The target was a THAP-type domain-containing protein from Endopterygota.

Target sequence: MVGCSAYGCKNRSEQGFLMKVFPRDPERRKQWIAKVRRDDWTPTNKSNLCEIHFEPEMWEKTRQDGTRKLKCNAVPTIFSFIQAKPKREPPT

Starting nanobody, numbered sequentially like the target: EVQLVESGGGLVQAGGSLGLSCSASGLISDYNSYGWYRQAPGKQREFVARINFVDSINYADTVKGRFTISRDNAKNTVYLQMNSLKPEDTAVYYCSSVGITLRMYWGQGTLVTVSS

Predicted complex (target, then binder):
């Protein structure tokens, strides 16, 4: 059972959120650290980000069993310090 | 700033089916993800199913193959179809939403009772 490392995010694996461990590859790990923007913080080997931080293009196409997984090269870009895009209602 | 209202709960015989709905309103974005959770008397709230903004779905092992989560973006509504119900599925079922603001919102719950 693990929690999300994004600042202010309290999502946890036992709540059913998909979790992605920080990459072991140094270059990809640096990308994630730069995107997370946490001062005076470094991920451990147990650090994770939950699914909500990944834009739709970071997801593979739906598998034959109906599941979708994050791409192996996925980069997180959705964080609370970035303004959320509001949902538009259809015209009536 | 998100309001969630569950409906569809009731009494059903073991082996039966029941469909739950959750209507979301308020400040909703394309990045909201939704989940169903349940709390039986004297127990902690437990995960049932989640669906995110790309329709990636996760189920608790105890409901896989019996429950189906879906959503309708145009109506801001999330559904939980429950089949092959068992007495141990008896609980108050809660809808939940989380988005980019990281605040988790909860509905008031709807009671599902499965009689043997």
């Amino acid at each position: 059972m693990v929690g999300c490392s994004a600042y202010g995010c309290k999502n946890r694996s036992e709540q059913g959120f998909l979790m992605k461990v920080f990459p072991r590859d140094p270059e990809r790990r640096k990308q994630w650290i730069a995107k997370v923007r946490r001062d005076d913080w470094t991920p451990t080997n147990k650090s994770n980000l939950c699914e909500i931080h990944f834009e739709p293009e970071m997801w593979e196409k739906t598998r034959q069993d109906g599941t979708r997984k994050l791409k192996c090269n996925a980069v997180p870009t959705i964080f609370s310090f970035i303004q959320a895009k509001p949902k538009r209602e259809p015209p009536t | 700033e998100v309001q969630l209202v569950e409906s569809g709960g009731g009494l059903v015989q073991a082996g039966g089916s029941l469909g739950l709905s959750c209507s979301a309103s308020g400040l909703i974005s394309d990045y909201n993800s939704y989940g169903w959770y349940r709390q039986a008397p004297g127990k902690q709230r437990e995960f049932v199913a989640r669906i995110n903004f790309v329709d990636s779905i996760n189920y608790a092992d105890t409901v896989k193959g019996r429950f189906t989560i879906s959503r309708d973006n145009a109506k801001n509504t999330v559904y939980l179809q429950m089949n092959s119900l068992k007495p141990e599925d008896t609980a108050v079922y809660y809808c939940s939403s989380v988005g980019i603001t990281l605040r988790m919102y909860w509905g008031q719950g709807t009671l599902v009772t499965v009689s043997s």

Every structure and every effect on binding described here was a computational prediction, not a measurement.

Predicted binding under T101D was preserved. Neither the threonine nor the aspartate at this CDR3 position held a lasting contact with the target, which probably explained why a new negative charge mattered so little. The starting nanobody remained the best design so far.

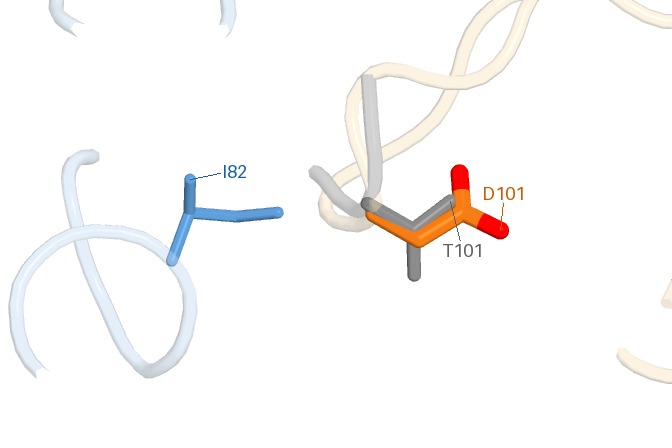
T101D near target I82, with the old side chain in gray, the new one in orange and the target in blue. Each close-up shows one of several predicted models, with close polar atoms joined by dashes; the description keeps to bonds found in a majority of the models.

Swapped into the starting design, S29W/R50Y/V54D severely impaired modelled binding and left no reliable bound structure. Binder S29 had made no stable contact, but R50 in CDR2 had rested on target G16 and F17, and V54 on target P56, W59 and R68. Aspartate is costly to bury against proline and tryptophan rings, although any of the swaps could have contributed.

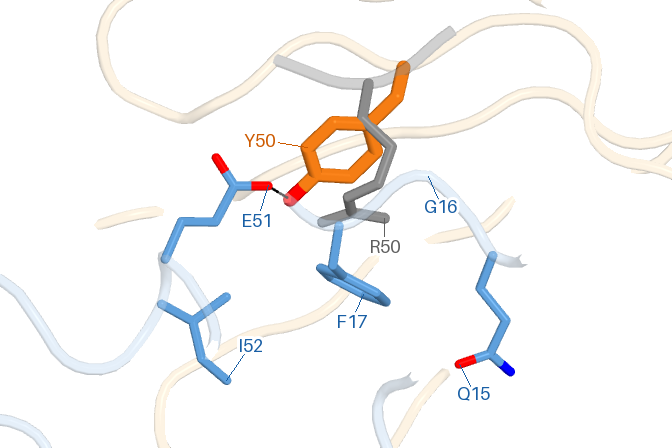
R50Y, from S29W/R50Y/V54D, with target Q15, G16, F17, E51 and I52.

The computed effect of D30E/R50Q/S56K was a large reduction in binding, with the nanobody's placement uncertain. Binder D30 had no regular partner to lose. Glutamine shortened the side chain lying on target G16 and F17, while lysine replaced a serine that had touched target W59 and hydrogen-bonded to the backbone of R68. A long cation may have suited that spot beside an arginine poorly, but it was not tested alone.

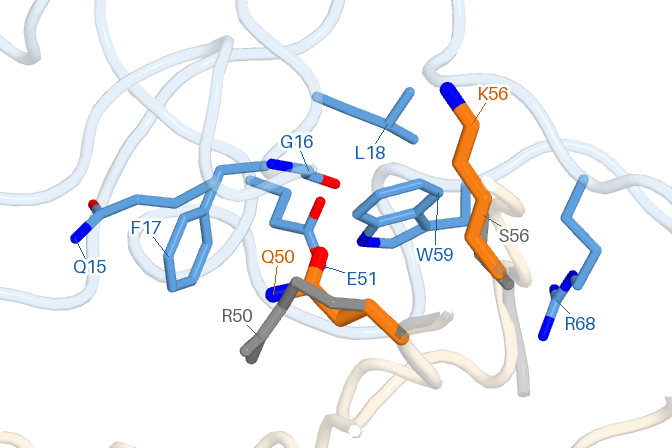
R50Q and S56K laid onto the earlier design's pose, with target G16, F17, W59 and R68.

For V54Y/I100N/L102Q, the model expected binding to fall steeply and found no convincing complex. Tyrosine added a large ring where binder V54 had met target P56, W59 and R68. In CDR3, polar amides replaced I100, which had leaned on target I78, and L102, which had covered target G8 and C9. Crowding, lost hydrophobic contact or both were plausible causes.

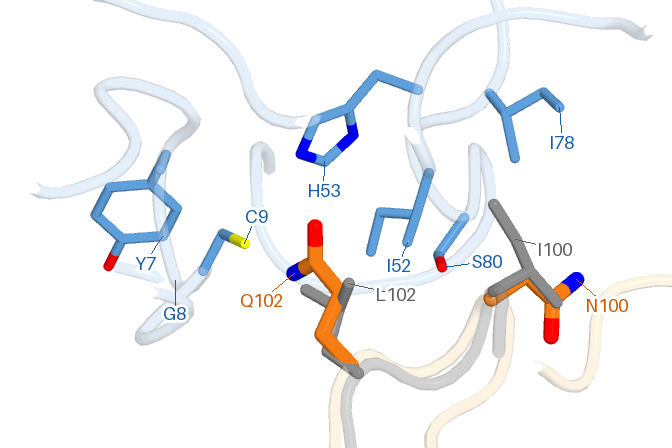
L102Q and I100N with target G8, C9, I52 and I78.

Y31H/V54M/V98S brought a sharp decline in predicted affinity, with no dependable binding arrangement. Binder Y31 in CDR1 had hydrogen-bonded to target E55 and lain against P56 and I78, a span that the shorter histidine might not cover. Methionine lengthened binder position 54, and serine removed the nonpolar surface that V98 had offered target F17. The design could not separate these effects.

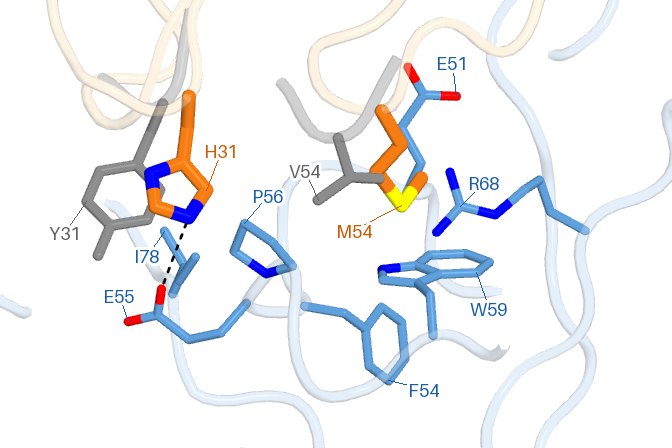
Y31H and V54M with target E55, P56, W59, R68 and I78.

With S56N, the binder's affinity was predicted to fall. The asparagine kept the hydrogen bond to the backbone of target R68 and lay against L18, T67 and R68, but gave up the serine's contact with W59. Touching more residues did not help, perhaps because the small hydroxyl fitted beside this target loop more comfortably than an amide.

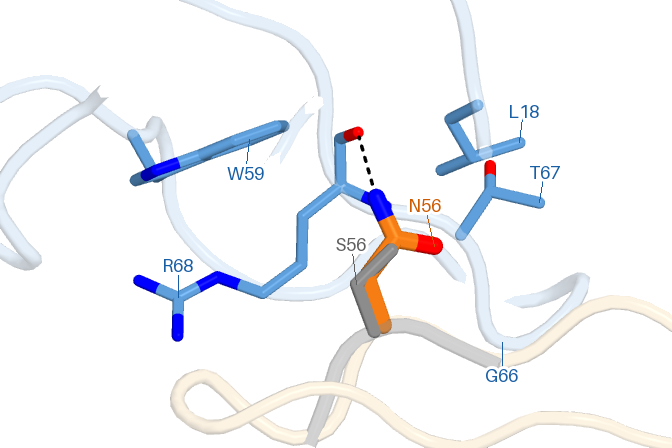
S56N with target L18, W59, T67 and R68.

Modelled binding under Y31F/G99T/L102Y was impaired. Binder F31 still met target P56 and I78 but, lacking a hydroxyl, lost the bond to E55. Binder position 99 only grazed target I52 before and after. The new Y102 kept target G8 and C9, reached I52, H53, F79 and S80, and hydrogen-bonded to the S80 backbone. The lost E55 bond may have outweighed this wider footprint, though no swap was isolated.

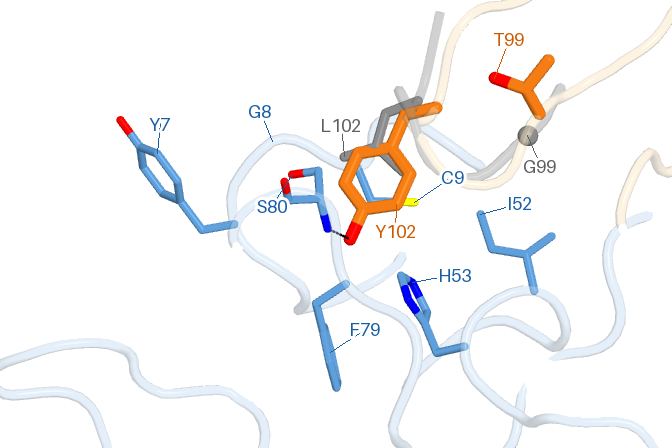
L102Y and G99T with target G8, C9, I52, H53, F79 and S80.

Introduced into the starting design, N52H greatly weakened predicted binding, and the model could no longer place the nanobody with confidence. Binder N52 in CDR2 had sat against target E51 and hydrogen-bonded to it. Histidine can also donate a hydrogen bond, so the likely problem was shape: a bulkier, rigid ring in a space suited to a small amide.

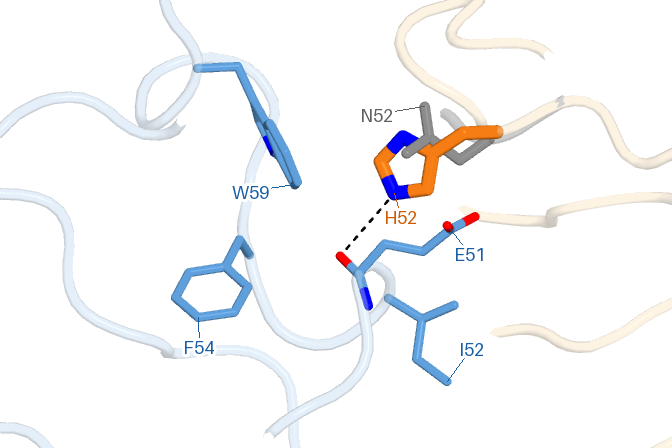
N52H with target E51, I52, F54 and W59.

The effect of D30H/N52R/F53Y, judged against the starting design, was a large drop in computed binding, with no trustworthy pose. Binder D30 had made no lasting contact, and tyrosine added a hydroxyl to the F53 ring that had rested on target P56. Arginine at binder position 52 might have paired with target E51 by charge, but it is much longer than asparagine. Crowding there would agree with N52H, although the other swaps could have shared the cost.

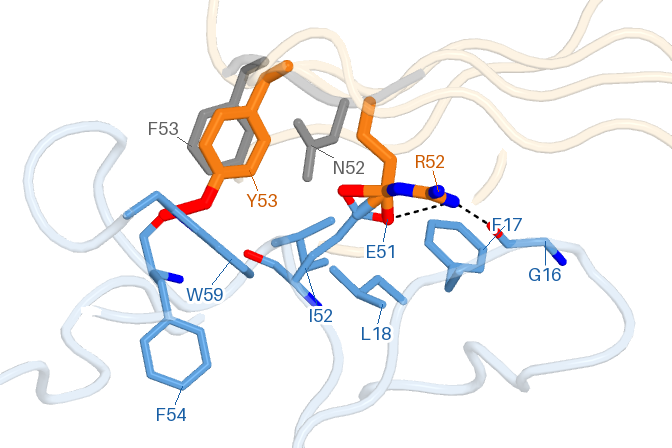
F53Y and N52R with target E51, I52, F54 and W59.

For N52S, the model expected binding to fall. The serine only brushed target E51, and the hydrogen bond disappeared. Serine seemed too short and histidine too bulky, suggesting that asparagine had the reach and shape this site needed.

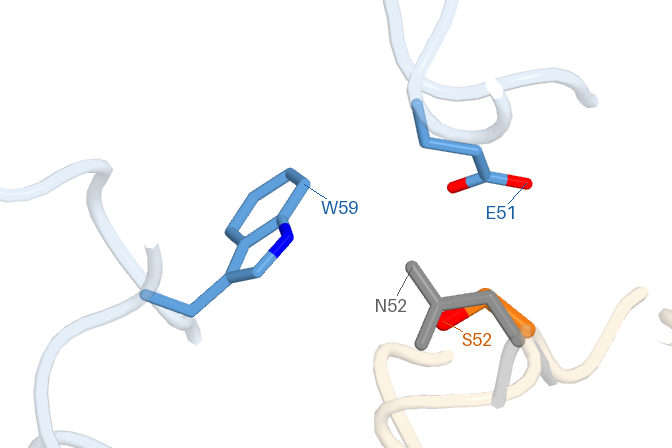
N52S with target E51 and W59.

S33E/I100L/L102F showed a steep decline in predicted affinity and gave no credible bound structure. Glutamate put a long, charged side chain where binder S33 in CDR1 had skimmed the hydrophobic target residues F17 and I52. The other swaps stayed nonpolar but reshaped the contacts with target I78, G8 and C9. A buried charge was one possible cause, and altered packing was another.

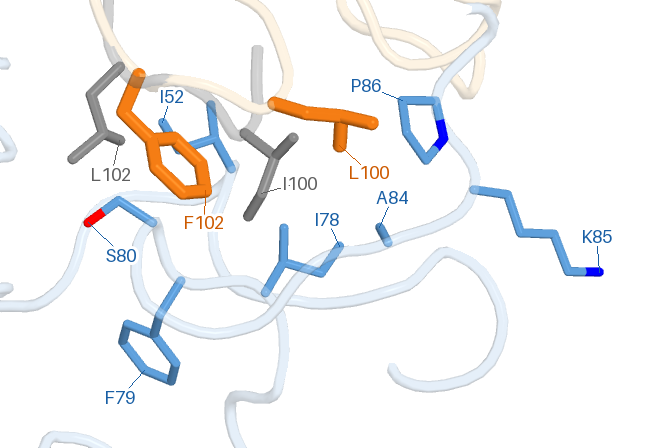
L102F and I100L with target I52, I78, F79 and S80.

With S29G/Y31W/N52H, the binder's affinity was predicted to fall heavily, and its position on the target was unresolved. Binder S29 had no steady partner, while tryptophan removed the Y31 hydroxyl that had bonded to target E55. N52H had already caused a comparable loss alone, so little could be learned about its companions except that they did not rescue it.

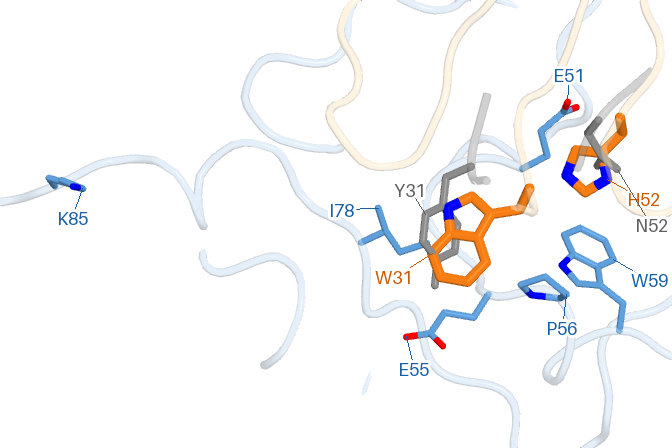
Y31W and N52H with target E51, E55, P56, W59 and I78.

Predicted binding under I57L/T101D/M104Y was improved, and this became the best design so far, with all three swaps carried forward. The nanobody shifted on the target. In CDR2, where I57 had made no stable contact, L57 lay against target G66 and formed a backbone-to-backbone hydrogen bond with it. In CDR3, M104 had touched target F17, whereas Y104 rested on K10 and hydrogen-bonded to both the backbone and side chain of N11, bonds that methionine was poorly equipped to make. Binder D101 still had no lasting partner and had been neutral alone. The gain therefore probably came from I57L, M104Y or the two together.

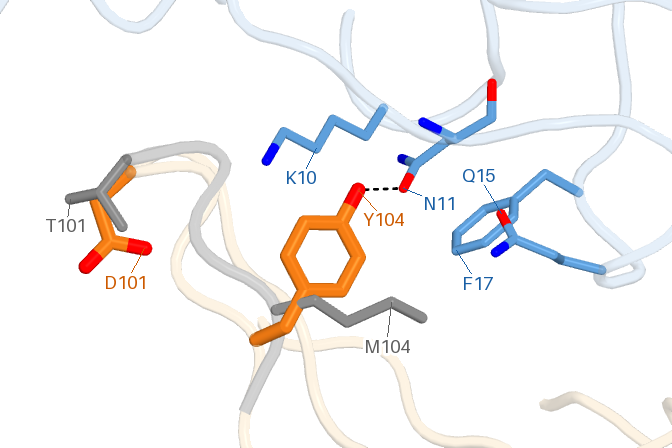
M104Y and T101D with target K10, N11, Q15 and F17.

Swapped into the best design so far, D55V/S56M/V98P strongly impaired modelled binding and left the complex ill-defined. Binder D55 had only grazed target G66. Methionine removed the S56 hydroxyl that bonded to the backbone of target R68, and proline replaced the V98 that touched target F17. Proline also restricts the backbone and might have distorted CDR3, but the individual costs remained unknown.

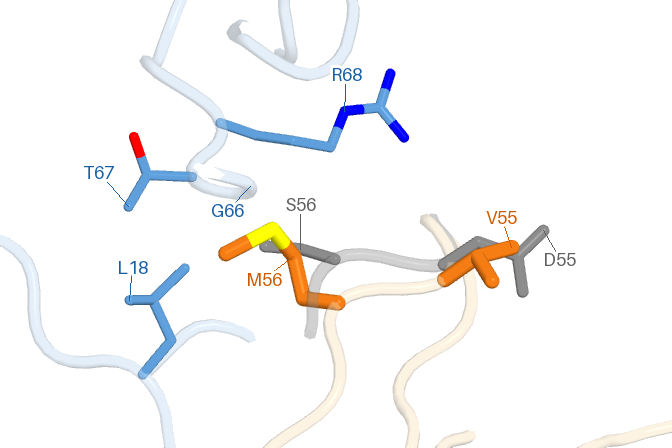
S56M and D55V with target L18, G66, T67 and R68.

The computed effect of I28V, judged against the best design so far, was a reduction in binding. Neither residue at this CDR1 position made steady contact with the target, yet the pose moved. Binder Y31 lost its hydrogen bond and packing with target E55, along with its contact with I78, and rested on P56 instead. Binder R50 gained a salt bridge to target E51, and N58 met target L18, without making up the difference. I28 may have supported the loop that positioned Y31.

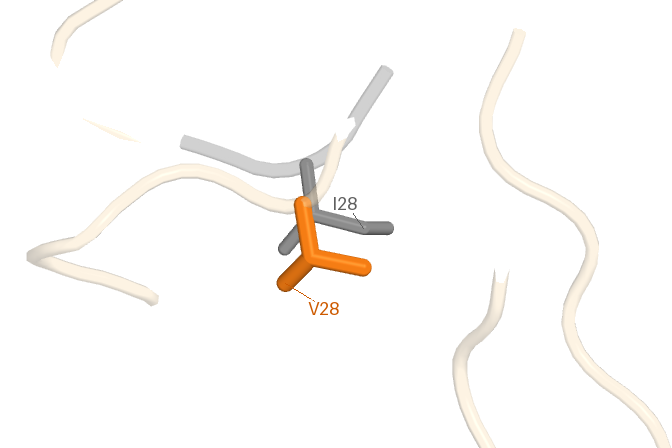
I28V, with no target residue close enough to be drawn.

For F53H, the model expected binding to rise, and the swap was kept in a new best design so far. The phenylalanine in CDR2 had lain against target I52 and P56. The histidine instead met target W59 and hydrogen-bonded to the backbone of target F54. A compact, polar ring seemed to suit this spot, offering aromatic contact while also satisfying an exposed backbone group.

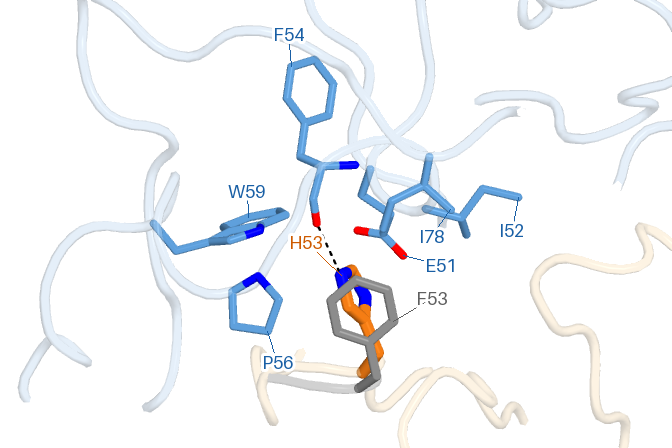
F53H with target I52, F54, P56 and W59.

H53Y brought a decline in predicted affinity from the best design so far, and the histidine stayed. The tyrosine kept the bond to the target F54 backbone and the contact with W59. It also added hydrogen bonds to target W59 and the E51 backbone, and touched I52 and P56. These richer contacts did not explain the loss, though the larger ring may have strained the fit.

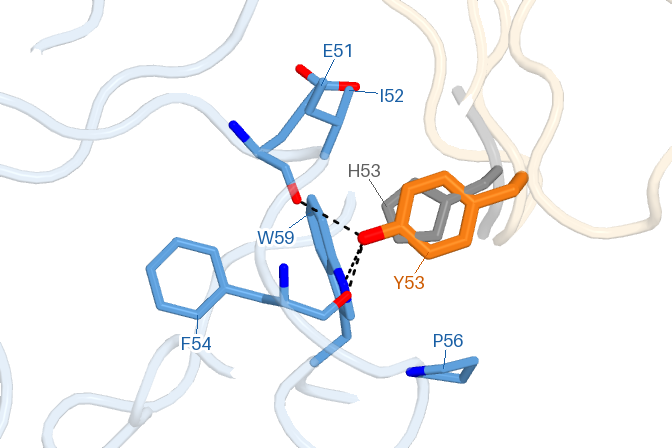
H53Y with target E51, I52, F54, P56 and W59.

The best design overall carried F53H/I57L/T101D/M104Y. It was predicted to bind far better than the starting nanobody, with a confidently modelled interface.

Final sequence: EVQLVESGGGLVQAGGSLGLSCSASGLISDYNSYGWYRQAPGKQREFVARINHVDSLNYADTVKGRFTISRDNAKNTVYLQMNSLKPEDTAVYYCSSVGIDLRYYWGQGTLVTVSS

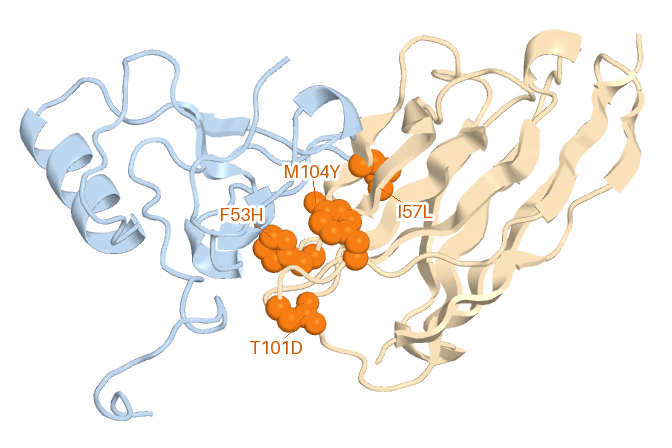
The final complex, with the target in pale blue, the binder in pale orange and the side chains that differ from the start as orange spheres.

The predictions favored a closely fitted CDR2. Single swaps supported asparagine at binder position 52 for target E51, histidine at 53 for the target F54 backbone and W59, and a small serine at 56 for the target R68 backbone. Binder V54 filled the space by target P56, W59 and R68. L57 against target G66 and Y104 against target N11 were favored as a pair, with their shares unresolved.

In CDR1, the predictions favored keeping Y31, with its hydroxyl on target E55 and its ring on I78, and the I28 that may have held it in place. In CDR3, the best design kept aliphatic V98, I100 and L102 against target F17, I78 and the G8–C9 pair, respectively, though these were changed only in combinations. Binder R50 and N58, with framework Y37 and F47, covered the target stretch from Q15 to F17, and binder position 101 accepted either threonine or aspartate.

The predictions argued against a bulkier or shorter residue at binder position 52, larger ones at 56, and changing several interface residues at once. They also gave no reason to pursue contacts for their own sake, since S56N and H53Y each touched more of the target and were each predicted to bind less well.